Antibody Fv design against Immunity protein 26

The target is Immunity protein 26 from Gammaproteobacteria: MAIKHKAGSVVKIELESGEFCFAHVLKDPLIAFYDLKVKEIPPINVLINSPILFKVWVMKYAVTSGRWPIIGQSPLTEELRAPVTFFKQSPMNDNLFLYRNSEIQDGPVSAGDCEGLERAAVWDPEHIEDRLRDHFLGVPNKWVESLKIK

The starting Fv, numbered sequentially along each chain: VH: EVQLVESGGGLVKPGGSLRLSCAASGFIFKYYFMHWVRQTPEKRLEWVATIESLSNFTYFPDSVKGRFTISRDNAKNSLYLQMNSLRAEDTAVYYCARSSWNFIPKDTGAMDVWGQGTTVTVSS VL: DIVMTQTPLSLSVTPGQPASISCKSSQRLLKSDGKTYLNWYLQKPGQSPQLLIYYASNRFSGVPDRFSGSGSGTDFTLKISRVEAEDVGVYYCMQNVQVPWTFGGGTKVEIK

The two are predicted to dock like this:
Amino acid sequence: MAIKHKAGSVVKIELESGEFCFAHVLKDPLIAFYDLKVKEIPPINVLINSPILFKVWVMKYAVTSGRWPIIGQSPLTEELRAPVTFFKQSPMNDNLFLYRNSEIQDGPVSAGDCEGLERAAVWDPEHIEDRLRDHFLGVPNKWVESLKIK
Amino acid sequence: EVQLVESGGGLVKPGGSLRLSCAASGFIFKYYFMHWVRQTPEKRLEWVATIESLSNFTYFPDSVKGRFTISRDNAKNSLYLQMNSLRAEDTAVYYCARSSWNFIPKDTGAMDVWGQGTTVTVSS
Amino acid sequence: DIVMTQTPLSLSVTPGQPASISCKSSQRLLKSDGKTYLNWYLQKPGQSPQLLIYYASNRFSGVPDRFSGSGSGTDFTLKISRVEAEDVGVYYCMQNVQVPWTFGGGTKVEIK
């Protein structure tokens, strides 16, 4: 049975402690991650009321391999359909740019203009799992640190 | 398997032009920076051109700036190097290479896959 | 431009013995992210270059642990703890901290 990567899918993410986090598949390759960690899987209409922790691009195999099983569907809200602005930093000259809708939107910009934004990068699921663990332990995540402005 | 295959090398007279191609397979081409690096007959490696992923910004050393143009066609998974006003010192094996610069959190920041090379000889 | 100087130019090593290659840069290769943008490549006879070490000291996937990179600032070293026949080739260091990206002149390693 082929697992399809489809916007609106809600996935569960099992952490090593027998606890679960959840994510909402958005417009490919974007996924939103809920600020929720539980031992029992709640109904989808309950879990989606949790705050969004972050939205990043994720490798499609996170879903299509079955690593993050689909537990249901929920229509995307206007917030979840909205484009996400990322920053891009050229390794060639360190210039910063704002990136949205598959194109450069603005740049060069200052580091202050990038405050609160994710880097335009595609995450592997195991690194996302580390980020989630670190968040709920209240410690810095090395993968987030590696993607900060250089 | 990840693979890069160059083509288009040959013999050309000084002042002539040549177009190199690089066919990519086994990875999502549009997410990678693509590069041309040449190796002279003396075995020195020289960076020649870079085209960014996602933005198509291009970069060249002064030795080729204004004479060489790098381009990519993401729909065809293809990279190109247009070489004009060729000189004897452009004689080299030309490699294409990819790098993932912050493509994933654990990237190498390096050219991790290279093609087999295509030979360009500029001679009278 | 950042000049990359490798020594020695060539090295003959008895199988099983260590080898050490020096690379010096004319400028520091450290960025504000705490990473040192120094790479090592090996070109075996008849082949294209292959990545060995990135960020000065990290072994690329599939590279044997007998290879190690070290150094900081402007002085870098690649060590091979026990040279094997398959290690024959030309070793290049490379900086990608700033454009234009530049390579060292190469160090040829041979088995004697």

Every structure and outcome here is predicted, and none comes from a measurement.

Round 1. The starting design is the first template, the best design so far on which changes are made. Heavy-chain L54 rests against target W57, K88 and Y99. Heavy-chain P105 lies against target W123, W143 and L147, with a backbone hydrogen bond to target S146. Might L54->M together with P105->F make this a weaker binder? Result: Yes, a far weaker one in the prediction. The variant has no reliable pose, so its contacts are unknown. Losing proline's constraint could disturb CDR-H3, but either change may be responsible.

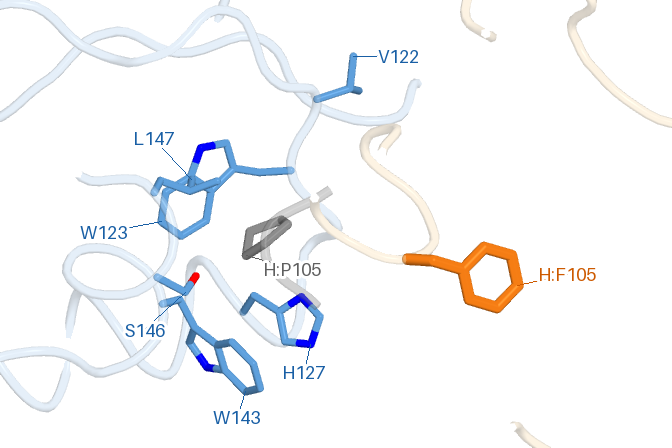
Heavy-chain P105->F is overlaid on the template's pose near target W123, W143 and L147, with the old side chain gray, the new one orange and the target blue. Throughout, dashed lines are the polar contacts of just the one model drawn; a bond that most other predictions lack is treated as absent in the text.

Round 2. Heavy-chain Y59, in CDR-H2, hydrogen-bonds to target S90 and leans on target M92. What is the binding outcome of Y59->I? Result: A large predicted reduction. No dependable complex emerges. Isoleucine is shorter and branches near the backbone, so it probably cannot replace the broad ring against the methionine.

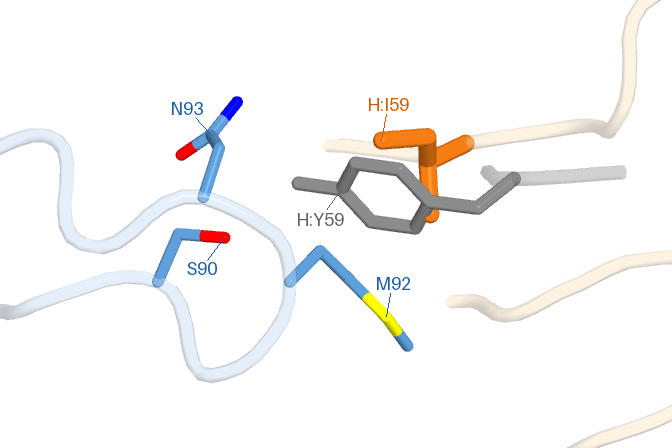
Heavy-chain Y59->I is shown with target S90, M92 and N93.

Round 3. Heavy-chain S55 touches target I104, and heavy-chain W101 covers target P91. Would S55->Y with W101->I count as affinity maturation? Result: No, predicted affinity erodes sharply. The binding geometry becomes uncertain. Aromatic rings pair well with proline, so removing tryptophan may be costly, and tyrosine may crowd the serine's site. This round cannot separate the two effects.

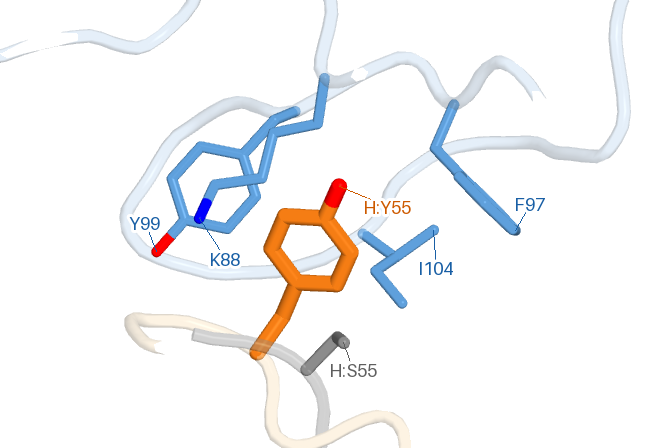
Heavy-chain S55->Y is shown among target K88, F97, Y99 and I104.

Round 4. Heavy-chain I104, in CDR-H3, only grazes target M59, V122 and L147. Is I104->P something I would regret ordering? Result: Probably, as predicted binding gets much worse. The Fv cannot be placed with confidence. Such light contacts hardly explain the loss, but proline restricts the backbone and removes its amide hydrogen, either of which could upset the loop.

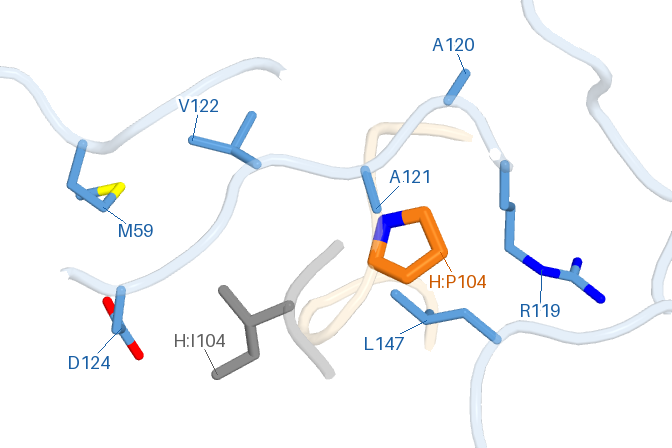
Heavy-chain I104->P appears beside target M59, V122 and L147.

Round 5. Heavy-chain N102, also in CDR-H3, sits against target R119. In which direction does N102->D push binding? Result: Steeply downward, by the prediction. An acid beside arginine looks attractive, yet no trustworthy pose results. One possibility is that the carboxylate sheds water without finding a well-placed partner.

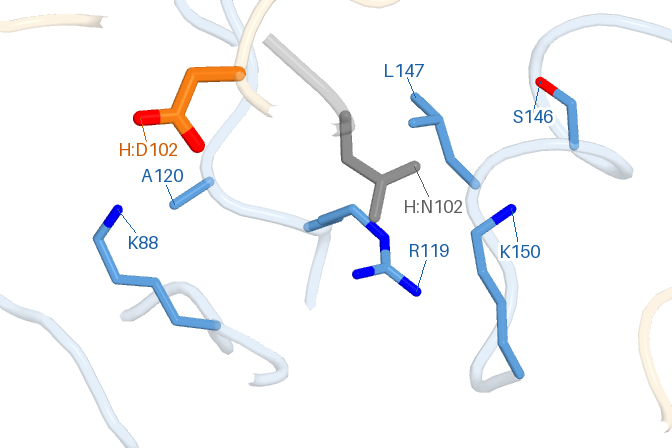
Heavy-chain N102->D is drawn with target K88, R119 and K150.

Round 6. Heavy-chain Y59 still meets target S90 and M92 in the template. Does Y59->K make the Fv a weaker binder? Result: Yes, it is predicted to be much weaker. There is no firm pose to inspect. Lysine has the reach that isoleucine lacks and also fails, suggesting that the flat aromatic surface matters.

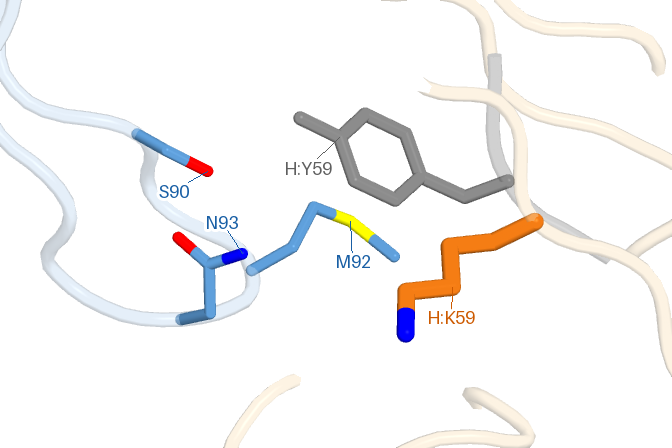
Heavy-chain Y59->K appears with target S90, M92 and N93.

Round 7. Heavy-chain S53 brushes target K88, while heavy-chain N102 contacts target R119. Could you tell me whether S53->A with N102->Q weakens binding? Result: It strengthens predicted binding, in fact, and the pair enters the template. A53 remains in marginal contact, whereas Q102 hydrogen-bonds to target R119 and reaches target K150. The extra methylene plausibly positions the neutral amide better, although alanine may also contribute.

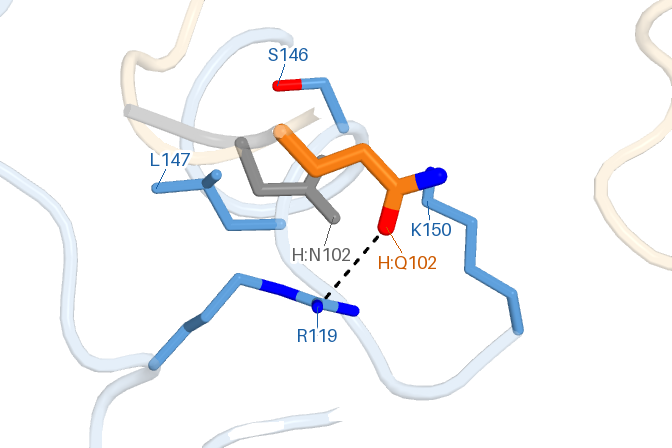
Heavy-chain N102->Q is shown with target R119, S146, L147 and K150.

Round 8. Light-chain K31, in CDR-L1, forms a salt bridge with target D94, and light-chain V99, in CDR-L3, touches target M92. What is the binding outcome of K31->Y with V99->M? Result: A large reduction in computed binding. No convincing pose is found. Tyrosine cannot keep the charge pair, and methionine may crowd target M92, but neither change is tested alone.

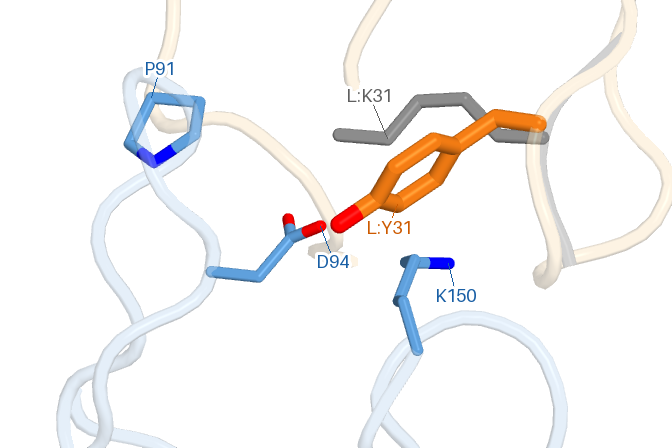
Light-chain K31->Y is overlaid on the template's pose near target P91, D94 and K150.

Round 9. Heavy-chain Y31, in CDR-H1, lies against target V122. Would Y31->F be an affinity-maturing change? Result: Yes, predicted affinity improves, and the template takes on F31. The ring now contacts target P29 and W57 as well as V122, probably because it suits this nonpolar patch better without a hydroxyl. Elsewhere, light-chain K31 gains a hydrogen bond to the backbone of target P91. The improvement comes even though heavy-chain Y59 loses its hydrogen bond to target S90, heavy-chain K106 leaves target W143, and light-chain V99 leaves target M92.

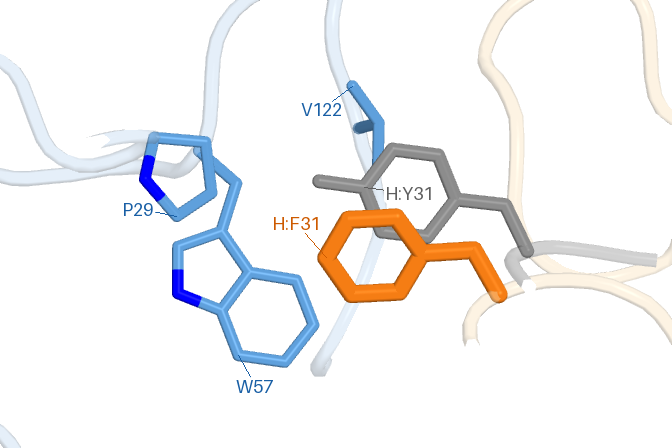
Heavy-chain Y31->F is drawn beside target P29, W57 and V122.

Round 10. Heavy-chain W101, in CDR-H3, rests on target P91. Would I regret ordering W101->R? Result: Probably, since modelled binding is far worse. The complex has no settled arrangement. A flexible, charged side chain is likely a poor substitute for an indole against proline, a reading that also fits the isoleucine variant in round 3.

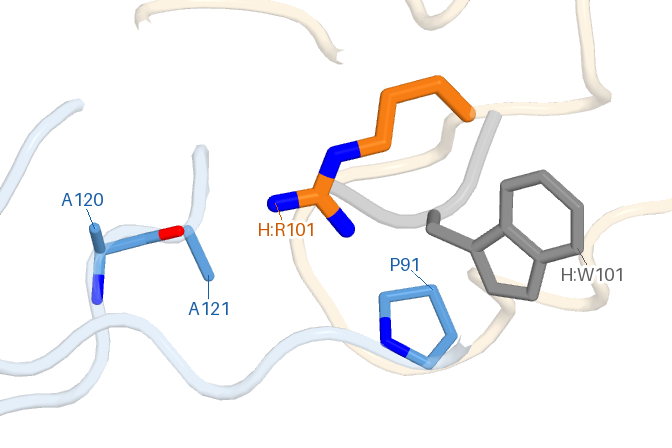
Heavy-chain W101->R is overlaid on the template's pose by target P91, A120 and A121.

Round 11. Heavy-chain S55, in CDR-H2, now touches both K88 and I104 of the target. In which direction does S55->W push binding? Result: Far downward in the prediction. W55 keeps target I104 but loses target K88, as does its neighbor heavy-chain L54, while light-chain V99 regains target M92. The bulky ring may push this part of the loop away from the lysine.

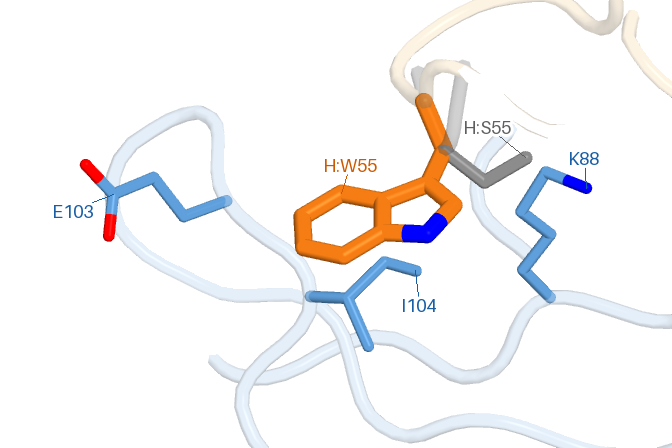
Heavy-chain S55->W is shown with target K88, E103 and I104.

Round 12. In the current template, heavy-chain Q102 makes a backbone-to-backbone hydrogen bond with target V122, and heavy-chain T108 has no consistent target contact. Does Q102->M with T108->N make a weaker binder? Result: No, a stronger one is predicted, and both changes join the template. M102 keeps the backbone bond and adds contact with target W57, while N108 still has no regular partner on the target. Methionine's flexible thioether suits aromatic rings and may explain the gain, though an indirect effect of N108 remains possible.

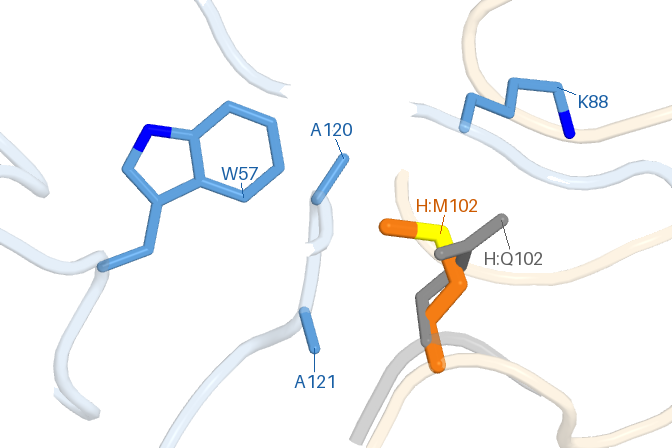
Heavy-chain Q102->M appears among target W57, K88, A120 and A121.

Round 13. Heavy-chain F33 contacts target P91, and heavy-chain S55 contacts target K88 and I104. Might F33->I with S55->D weaken binding? Result: Yes, this is a weaker predicted binder. Both positions keep their partners, and D55 even adds a salt bridge to target K88, so the contacts do not explain the decline. Isoleucine may cover proline less well than a ring does, or desolvating aspartate may cost more than the bridge repays.

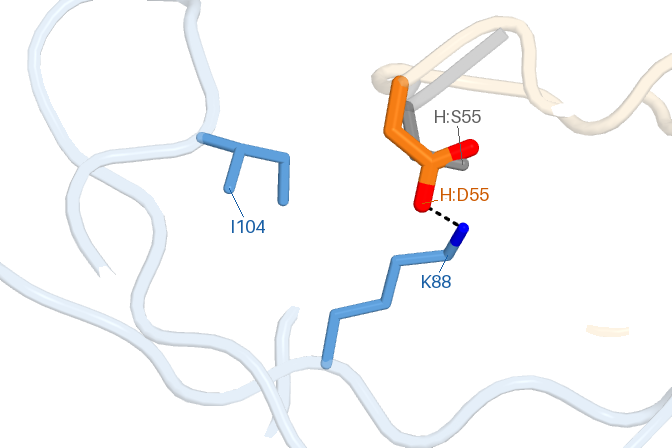
Heavy-chain S55->D is drawn with target K88 and I104.

Round 14. Heavy-chain L54, in CDR-H2, nestles among target W57, K88 and Y99. What is the binding outcome of L54->K? Result: A severe predicted reduction. No credible pose remains. Lysine would bring a positive charge into an aromatic site beside another lysine, which is probably unfavorable. Methionine also fares badly here in round 1, though alongside another change.

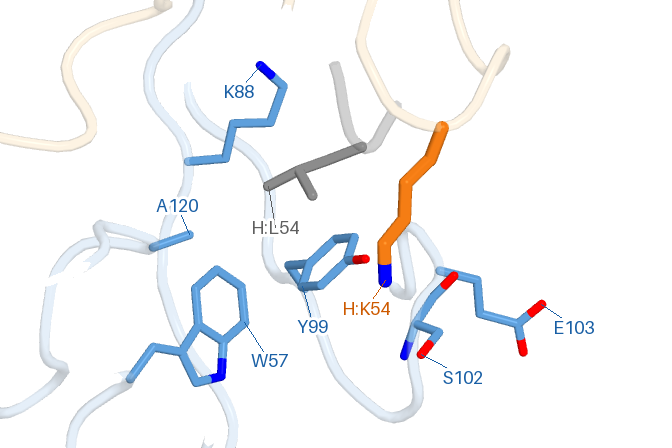
Heavy-chain L54->K is overlaid on the template's pose among target W57, K88 and Y99.

Round 15. Heavy-chain F57 lies against target F97. Heavy-chain M102 touches target W57 and bonds to the backbone of target V122. Would F57->S with M102->F mature affinity? Result: No, predicted affinity erodes. S57 makes no lasting contact, and F102 keeps the backbone bond but trades target W57 for K88. Heavy-chain S55 gains a hydrogen bond to target K88, while heavy-chain T50 loses target M92 and heavy-chain K106 loses a salt bridge to target D124. Giving up contact with either aromatic target residue could account for the decline.

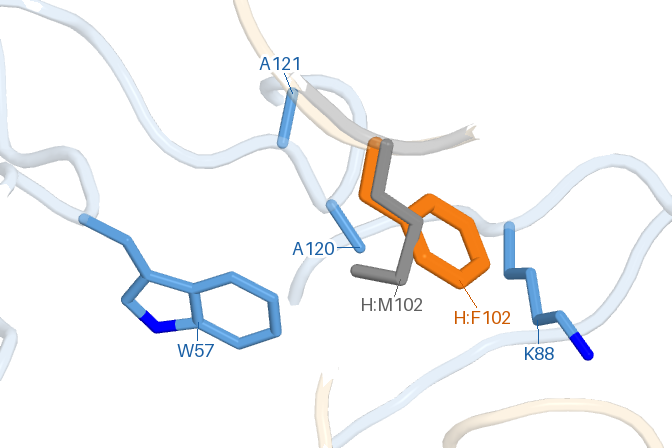
Heavy-chain M102->F is shown with target W57, K88, A120 and A121.

Round 16. Heavy-chain F57 and Y59 rest on target F97 and M92, respectively. Is F57->Y with Y59->S something I would regret ordering? Result: Probably, because computed binding gets much worse. Y57 retains target F97, but S59 scarcely reaches target M92, and heavy-chain M102 loses target W57. Given rounds 2 and 6, the missing ring at heavy-chain 59 is the likelier cause, although this pair does not isolate it.

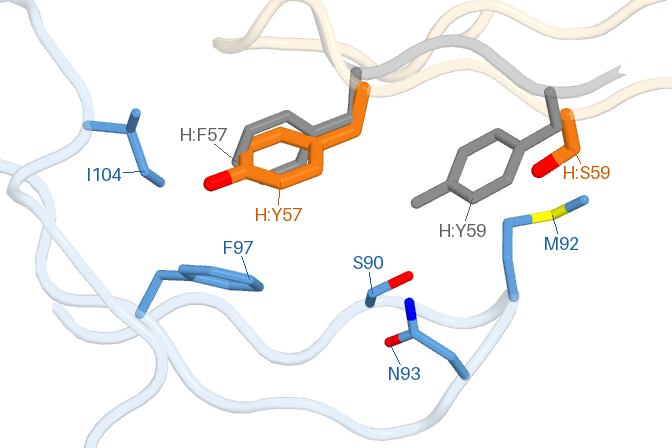
Heavy-chain F57->Y and Y59->S appear with target S90, M92 and F97.

The best design overall is the template from round 12, which carries heavy-chain Y31->F, S53->A, N102->M (by way of Q) and T108->N. It is predicted to bind far better than the start, and its sequence is: VH: EVQLVESGGGLVKPGGSLRLSCAASGFIFKFYFMHWVRQTPEKRLEWVATIEALSNFTYFPDSVKGRFTISRDNAKNSLYLQMNSLRAEDTAVYYCARSSWMFIPKDNGAMDVWGQGTTVTVSS VL: DIVMTQTPLSLSVTPGQPASISCKSSQRLLKSDGKTYLNWYLQKPGQSPQLLIYYASNRFSGVPDRFSGSGSGTDFTLKISRVEAEDVGVYYCMQNVQVPWTFGGGTKVEIK

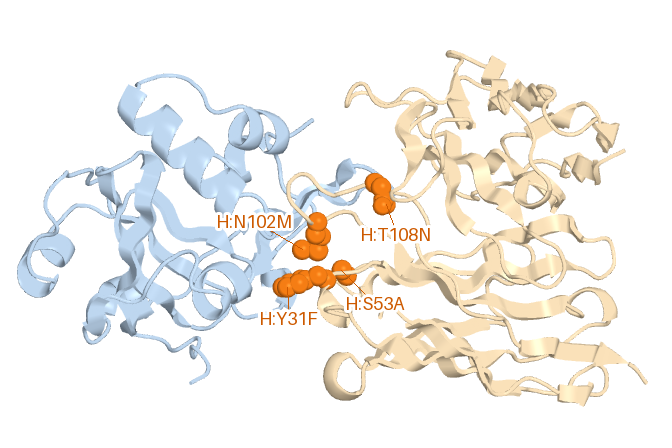
The whole final complex shows the target in pale blue and the binder in pale orange, with side chains that differ from the start as orange spheres.

The predictions favor a binder that surrounds target P91 and M92 with aromatic side chains: heavy-chain F33 and W101 on the proline, and heavy-chain Y59 and light-chain W101 on the methionine. Around target W57 they favor nonpolar groups, namely phenylalanine at heavy-chain 31, leucine at 54 and, on evidence from a paired change, methionine at 102. Heavy-chain F57 supplies a ring for target F97, while heavy-chain 55 does best as a small serine.

In the final model, heavy-chain M102 and I104 make backbone hydrogen bonds with target V122, and heavy-chain F103, I104 and P105 cover the surface formed by target M59, W123, H127, W143 and L147. Salt bridges join heavy-chain E52 to target K88, heavy-chain K106 to target D124, and light-chain K31 to target D94, though none is tested in isolation. The predictions argue against removing the rings around target P91 and M92, adding bulk at heavy-chain 55, or putting proline at heavy-chain 104. They also disfavor the charges tried at heavy-chain 54, 59, 101 and 102, even where an opposite charge lies nearby.